Target, an ANR family transcriptional regulator from Yersinia intermedia: MPESECDWWTSDYVALATQAAEKEQAGAWEEAFLQWDLAANSALLDMNRAWAQGRARFCRKRHAVLLRQAMYQQGRLHPVVM
Starting binder, a nanobody (single antibody domain): EVQLVESGGGLVQPGGSLRLSCAASGYTVSSYAHGWYRQAPGKGREFVAAIYSSGSTLYADSVKGRFTISRDNSKNTVYLQMNSLRAEDTAVYYCAAWRLGTPYTNYWGQGTQVTVSS

Predicted complex (target, then binder):
Amino acid sequence: MPESECDWWTSDYVALATQAAEKEQAGAWEEAFLQWDLAANSALLDMNRAWAQGRARFCRKRHAVLLRQAMYQQGRLHPVVM
Amino acid sequence: EVQLVESGGGLVQPGGSLRLSCAASGYTVSSYAHGWYRQAPGKGREFVAAIYSSGSTLYADSVKGRFTISRDNSKNTVYLQMNSLRAEDTAVYYCAAWRLGTPYTNYWGQGTQVTVSS
Repeated sequence: MPESECDWWTSDYVALATQAAEKEQAGAWEEAFLQWDLAANSALLDMNRAWAQGRARFCRKRHAVLLRQAMYQQGRLHPVVM
Repeated sequence: EVQLVESGGGLVQPGGSLRLSCAASGYTVSSYAHGWYRQAPGKGREFVAAIYSSGSTLYADSVKGRFTISRDNSKNTVYLQMNSLRAEDTAVYYCAAWRLGTPYTNYWGQGTQVTVSS
């Protein structure tokens, strides 16, 4: 009995999640976050949606950490006369 | 009180154009991500296009170069411009809205029929 509407056959999830993973692997954290968010919204299976949501949160945190680190380093370099 | 109302569907010849509208009420469109999805008879739901609050857009490969998603914040409306329409674009088109990140809250319109027939 085919009780699952498998995301593989009945939604775009696999294609969208693949694109998100490629951006994540490339370190494009903001783009990966948006692409994982889109994959989550497109998922039919709860397991895939939860996975994509988790990846989206990871990429969002990663982006925020790197942005914060860059701002800190700029601040350390610019206010040198103090 | 959140509502999404699609309009603009209809019958069109192959190669023709249509513009779908998604009028939103109960929230501000600039604060949400929006997407268009479609479902043809006997098929699963298919992603078409999305626009995020930043203005970033994403498209399914099958519609790139033919469809354009946009929004007009003054009218609280999201649009899908569909050009060079093909028979395989025949479907019910749904507008969706969700907040980026958590919590996920998805709102859906009722759908508007697009039929591309020679």

Both chains were numbered sequentially from their first residue shown. Everything below, structures and outcomes alike, was computed by a model; nothing was measured.

The site lay on helices of the target. Its greasy part was Leu16, Phe33, Leu34 and Leu38; beside these sat acidic Asp12 and Asp37, and polar Asn41 and Ser42. In the starting model, the binder's second and third binding loops (CDR2 and CDR3) covered the centre. Tyr52 and Leu58 came from CDR2, and Trp98, Leu100, Gly101 and Asn106 from CDR3. Framework residues Tyr37, Arg45 and Phe47 held the edges, while the binder's Glu46 sat near the target's Asp12, a pairing of like charges. This design was the first baseline.

Round 1. The Y52N, L100D variant was predicted to bind the target much worse, so the baseline stayed. In the baseline, Tyr52 in CDR2 packed on the target's Leu34 and Asp37 and hydrogen-bonded to Asp37 and to the backbone of Leu34 and Leu38. Leu100 in CDR3 packed on Phe33, Leu34 and Asp37. The model could not place the variant reliably, so its new contacts are unknown. A likely reason is that L100D set a negative charge among greasy residues and near the acidic Asp37.

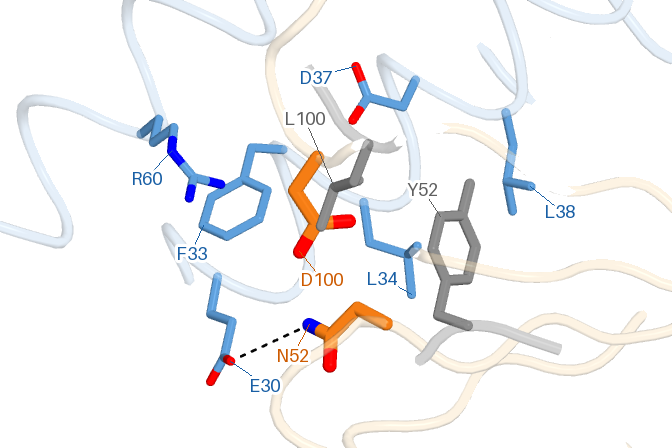
Close-up of Y52N and L100D, with the old side chains gray, the new ones orange and target residues including Phe33, Leu34 and Asp37 blue. The close-ups each come from a single predicted structure, whose polar contacts are dashed; some don't hold up in repeat predictions, and the text doesn't count them.

Round 2. Status of W98S, Y104T: predicted affinity fell far below the baseline, which was kept. Trp98, in CDR3, had hydrogen-bonded to the target's Asp37 and packed on Leu38 and Asn41; Tyr104, further along the loop, had only grazed Gln53. No dependable placement came back for either replacement. Serine is probably too small to fill tryptophan's place, though the two substitutions were not separated.

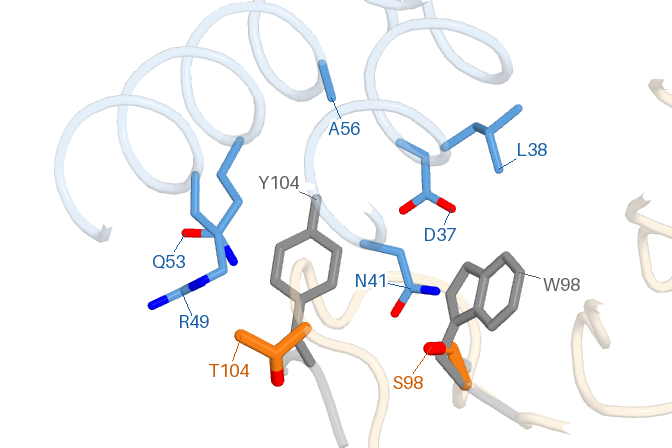
W98S and Y104T laid onto the earlier design's pose, near the target's Asp37, Leu38, Asn41 and Gln53.

Round 3. Y52F, Y104R, compared with the baseline, was predicted to reduce affinity for the target by a large margin, and was not carried forward. Phenylalanine kept the aromatic ring of Tyr52 but not its hydroxyl, so the side-chain hydrogen bonds to Asp37 and to the backbone of Leu34 and Leu38 could not be made. That loss may explain the drop, but Y104R changed alongside it, and the variant's pose was too uncertain to read.

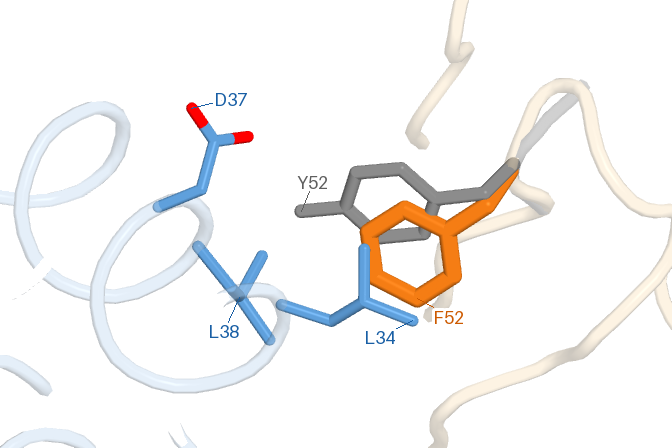
Y52F laid onto the earlier design's pose, with the target's Leu34, Asp37 and Leu38.

Round 4. Tagged S31T, Y52F, G101S, the binder was predicted to bind the target less readily, a plain loss rather than a large one; the baseline stood. Ser31, in CDR1, had no steady contact with the target. Gly101, in CDR3, had hydrogen-bonded to Asp37 through its backbone. The new contacts could not be resolved. The missing Tyr52 hydroxyl is again a plausible cause, with the other two substitutions not ruled out.

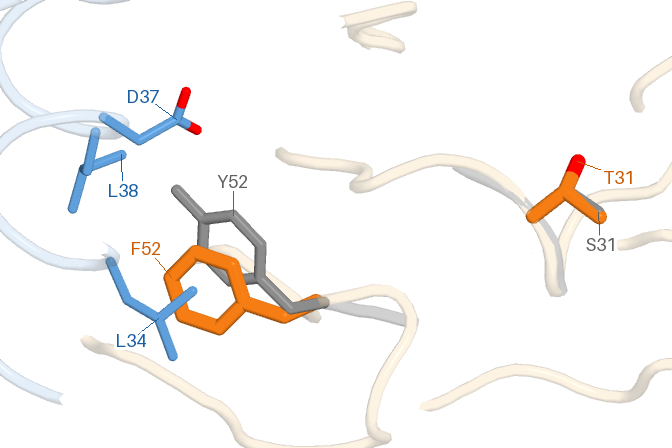
Y52F and S31T laid onto the earlier design's pose, with the target's Leu34, Asp37 and Leu38.

Round 5. Binding to the target under A50T, Y52N, G101P was predicted to be badly impaired, and the baseline was retained. Ala50, in CDR2, had lightly touched Leu38, Tyr52 had bridged Leu34, Asp37 and Leu38, and Gly101 had given its backbone bond to Asp37. The model settled on no trustworthy arrangement for the replacements. Asparagine is polar but smaller than tyrosine and has no ring, so it probably could not cover the same surface; how much A50T or G101P added is unknown.

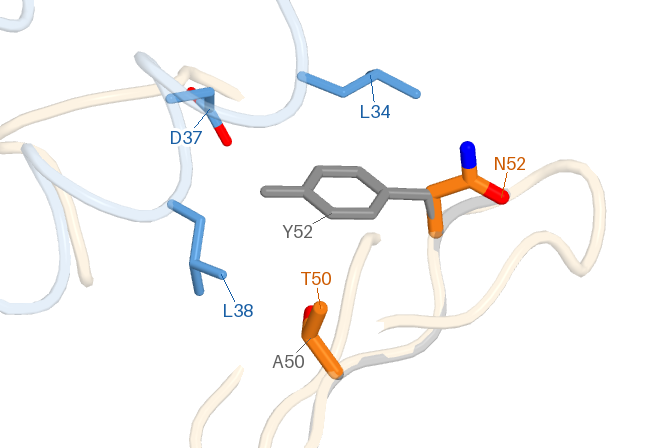
Y52N and A50T laid onto the earlier design's pose, with the target's Leu34, Asp37 and Leu38.

Round 6. The A50S, S56R, N106G variant was predicted to bind the target much worse and was dropped. Ala50 and Ser56, both in CDR2, had made only slight contact with Leu38 and Leu34 respectively. Asn106, in CDR3, had hydrogen-bonded to the target's Asn41. Glycine has no side chain with which to replace that bond, which may account for part of the loss. The variant's own contacts stayed unclear, and the three effects cannot be split.

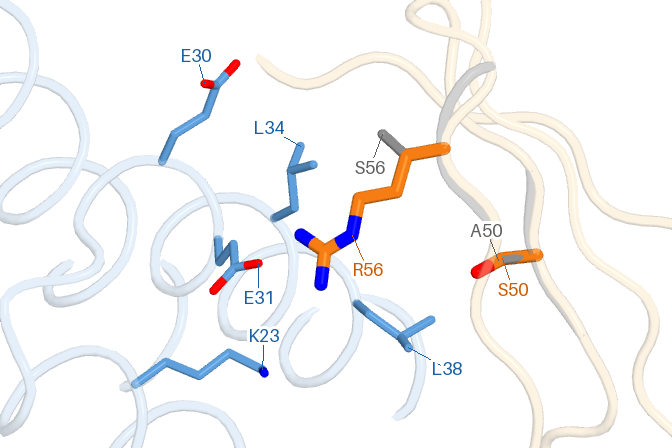
S56R and A50S laid onto the earlier design's pose, near the target's Glu30, Glu31, Leu34 and Leu38.

Round 7. Status of T102N, Y104Q: predicted affinity was about level with the baseline, which was left as it was. Both residues are in CDR3. Thr102 had no steady contact before, and as asparagine it brushed Gln53; Tyr104 had brushed that same residue, and as glutamine it no longer did. Arg45, in the framework, also lost its hydrogen bond to the backbone of Ser42. One weak touch had replaced another, which fits the small effect.

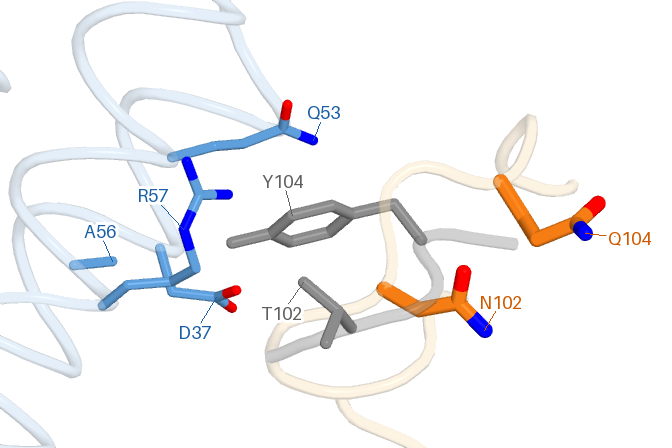
Close-up of Y104Q and T102N, with the target's Asp37, Gln53, Ala56 and Arg57.

Round 8. W98Y, Y104F, compared with the baseline, was predicted to reduce affinity for the target sharply, and the baseline held. Trp98 had bonded to Asp37 and packed on Leu38 and Asn41. Tyrosine is also aromatic and able to hydrogen-bond, but it is smaller, so tryptophan's size may matter here. No firm pose was available to test that, and Y104F, at a position that had only skimmed Gln53, changed too.

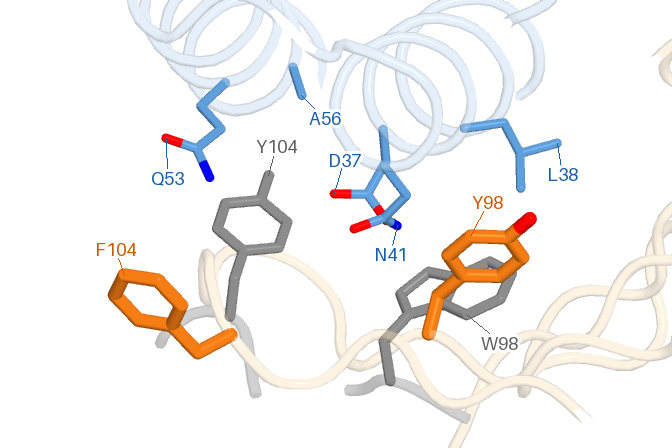
Close-up of W98Y and Y104F, with the target's Asp37, Leu38, Asn41 and Gln53.

Round 9. Tagged Y52R, Y104T, the binder was predicted to bind the target far less readily, and the substitutions were discarded. Arginine's positive charge should suit Asp37 and the nearby Glu31. It lacks tyrosine's aromatic ring, however, and the favourable charge was evidently not enough to rescue the pair. Where the arginine settled could not be told with confidence, and a contribution from Y104T remains possible.

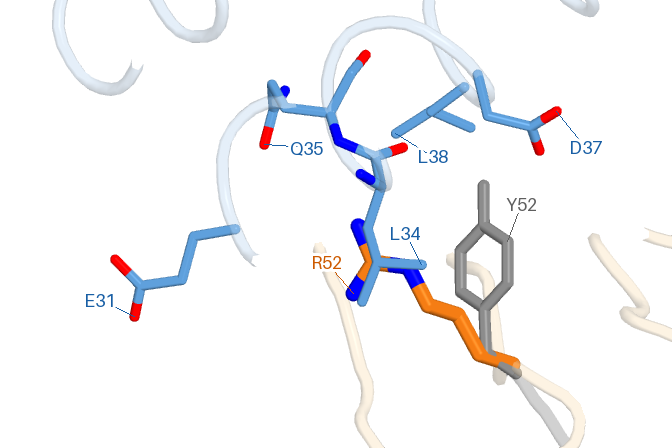
Y52R laid onto the earlier design's pose, with the target's Glu31, Leu34, Gln35, Asp37 and Leu38.

Round 10. Binding to the target under A50T, Y52F, Y104V was predicted to be strongly impaired; the baseline was unchanged. The starting contacts were Ala50's light touch on Leu38, Tyr52's packing and hydrogen bonds around Asp37, and Tyr104's glancing contact with Gln53. Y52F once more removed the hydroxyl those bonds relied on, the likeliest single reason. The replacements could not be positioned reliably, so the shares of A50T and Y104V stay open.

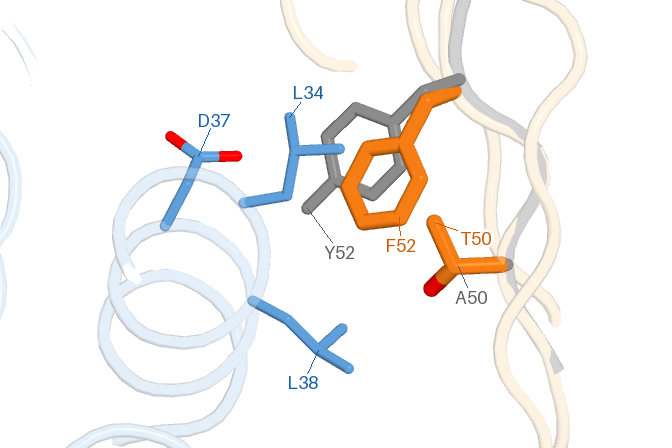
Y52F and A50T laid onto the earlier design's pose, with the target's Leu34, Asp37 and Leu38.

Round 11. The W98L, G101L, Y104S variant was predicted to bind the target much worse and went no further. Leucine at 98 is greasy, which suits Leu38, but its side chain cannot hydrogen-bond to Asp37 as tryptophan's had. That may be why it fell short. G101L also put a bulky side chain where glycine had bonded through its backbone, and the model offered no clear view of the result.

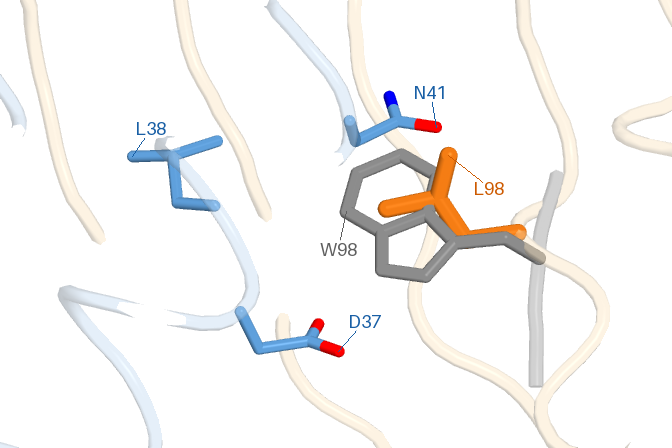
W98L laid onto the earlier design's pose, with the target's Asp37, Leu38 and Asn41.

Round 12. Status of L58H, G101N, N106G: predicted affinity dropped far below the baseline, which remained in place. Leu58, in CDR2, had packed on the target's Leu38; Gly101 had bonded to Asp37 through its backbone, and Asn106 to Asn41. Histidine is more polar than leucine and probably a poorer partner for Leu38. With three contact positions altered and no settled pose, the loss cannot be assigned to one of them.

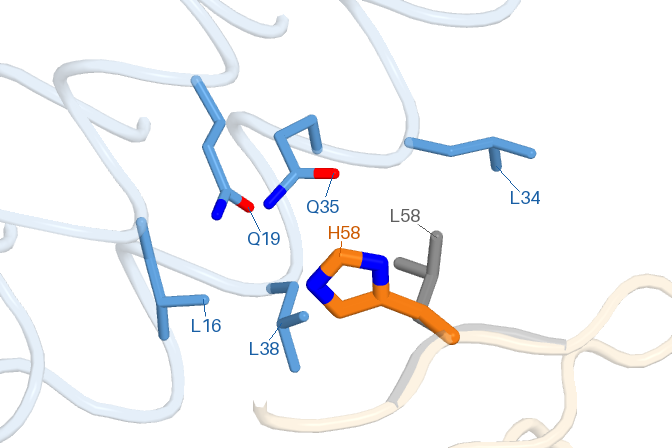
L58H laid onto the earlier design's pose, with the target's Leu16, Gln19, Leu34, Gln35 and Leu38.

Round 13. S56T, G101S, P103G, compared with the baseline, was predicted to enhance affinity for the target, a plain gain; all three substitutions were carried forward as the new baseline. Thr56 now packed on Leu34, which Ser56 had scarcely met, and its extra methyl group probably helped. Ser101 kept glycine's backbone hydrogen bond to Asp37. Gly103 made a backbone hydrogen bond to Arg49, where Pro103 had made no steady contact. Elsewhere, Leu58 packed on Gln35, Asp61 bonded to Gln19, and Tyr104 bonded to Asn41 through its backbone. Tyr37's bond to Asn41, Arg45's bond to Ser42 and Leu100's packing on Asp37 were lost. The gain belongs to the set, not to any one member.

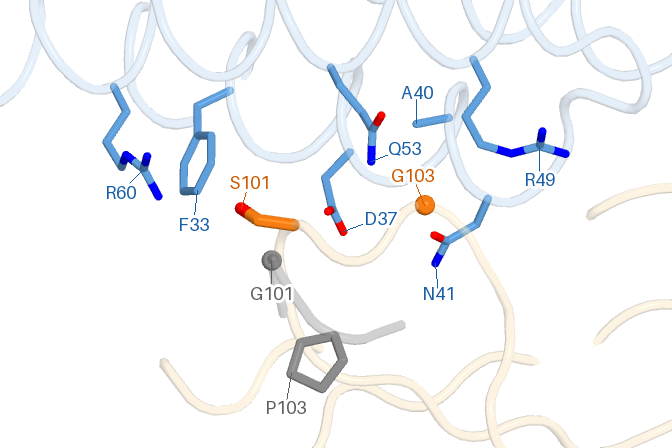
Close-up of P103G and G101S, the old binder laid onto the new pose, with the target's Asp37, Asn41, Arg49 and Gln53.

Round 14. Tagged R99T, L100W, the binder was predicted to bind the target less readily than the new baseline, which was kept. Residue 99 had no steady contact before or after. Trp100 still packed on Phe33 and reached Ala56, Arg57 and Arg60 as well. Against that, the backbone hydrogen bonds from Ser101 to Asp37 and from Gly103 to Arg49 disappeared, as did Leu58's packing on Gln35. The lost bonds may have outweighed the wider packing.

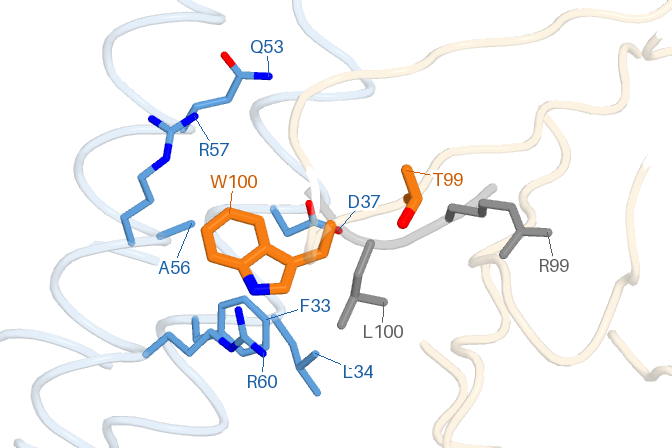
Close-up of L100W and R99T, with the target's Phe33, Asp37, Ala56, Arg57 and Arg60.

Round 15. Binding to the target under R99T, L100W, Y104S was predicted to be severely impaired, and the baseline stayed. The binder shifted on the target. Trp100 packed only on Phe33, and Ser104 lost the backbone bond to Asn41 that Tyr104 had made. Ser101's bond to Asp37, Asp61's to Gln19 and Leu58's packing on Gln35 went too; Tyr37 regained a bond to Asn41. Y104S was the only difference from the previous round, and the larger predicted loss counts against it in this setting.

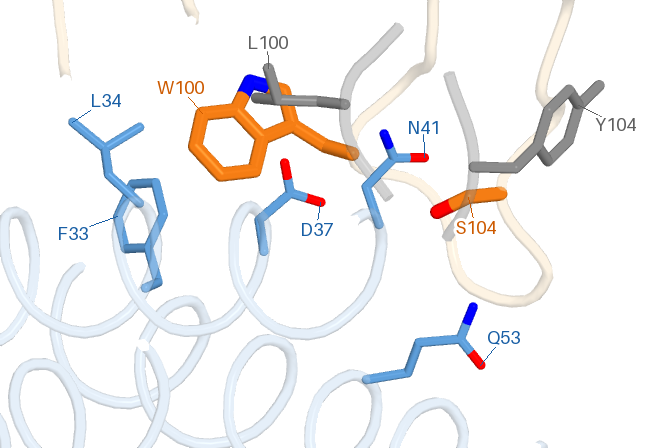
Close-up of L100W and Y104S, with the target's Phe33, Leu34, Asp37, Asn41 and Gln53.

Round 16. The L100W, T105V variant was predicted to bind the target better, and both substitutions were carried forward. Trp100 packed on Phe33, Asp37 and Arg60, where Leu100 had met only Phe33; its larger aromatic surface is a reasonable explanation. Ser101 kept its backbone bond to Asp37 and added one to Gln53, and Tyr52 now packed on Leu38 too. Leu58 lost Gln35, and Lys64 came near the target's Lys23, a like-charge pairing. Residue 105 grazed Asn41 before and after, so the contacts do not show what T105V contributed.

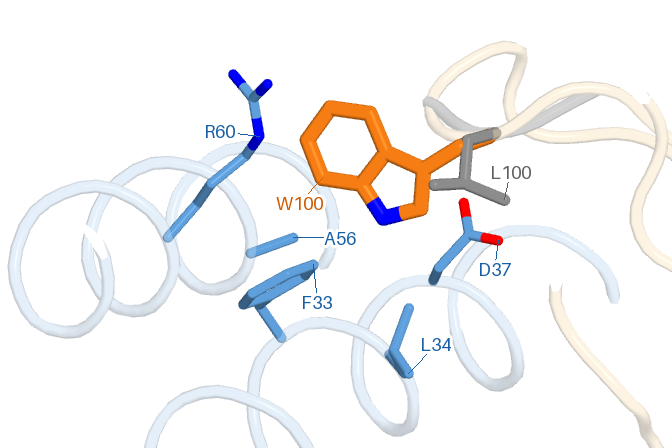
Close-up of L100W, with the target's Phe33, Leu34, Asp37, Ala56 and Arg60.

The best design overall was this one, carrying S56T, L100W, G101S, P103G and T105V. It was predicted to bind far better than the start, with only moderate confidence in the modelled interface.

Final binder: EVQLVESGGGLVQPGGSLRLSCAASGYTVSSYAHGWYRQAPGKGREFVAAIYSSGTTLYADSVKGRFTISRDNSKNTVYLQMNSLRAEDTAVYYCAAWRWSTGYVNYWGQGTQVTVSS

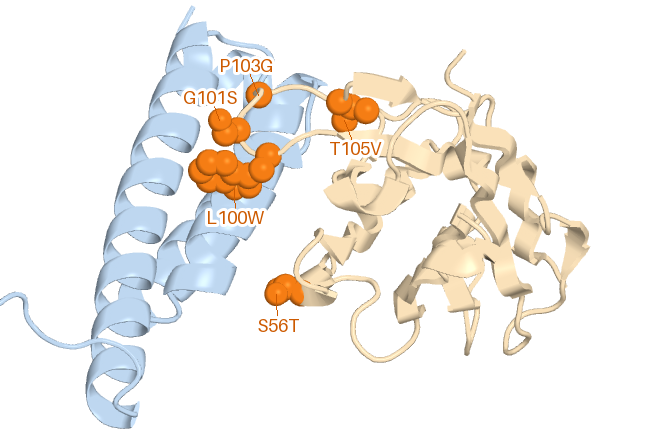
The whole final complex, with the target pale blue, the binder pale orange and the side chains that differ from the start shown as orange spheres.

For this target, the predictions favored a binder that covers Phe33, Leu34 and Leu38 with greasy or aromatic side chains while hydrogen-bonding to Asp37. Position 52 favored tyrosine, with both ring and hydroxyl: asparagine, phenylalanine and arginine all lost, though always in company. Position 98 favored tryptophan over serine, tyrosine and leucine, with position 104 changed each time. Position 100 favored a large aromatic residue, but its neighbours mattered, since L100W gained beside T105V and lost beside R99T. Aspartate there looked unwise next to Asp37.

Position 101 worked through its backbone. Serine was accepted in the improved designs, while proline, leucine and asparagine appeared only in losing sets. In CDR2, threonine at 56 and leucine at 58 suited Leu34 and Leu38, and the small alanine at 50 was best left alone on present evidence. Tyr104 also contributed through its backbone; glutamine was tolerated there in the starting design, but serine looked harmful later. The things to avoid were trading away the Tyr52 or Trp98 contacts, placing negative charge near Asp37, and gaining packing at the cost of the loop's backbone hydrogen bonds.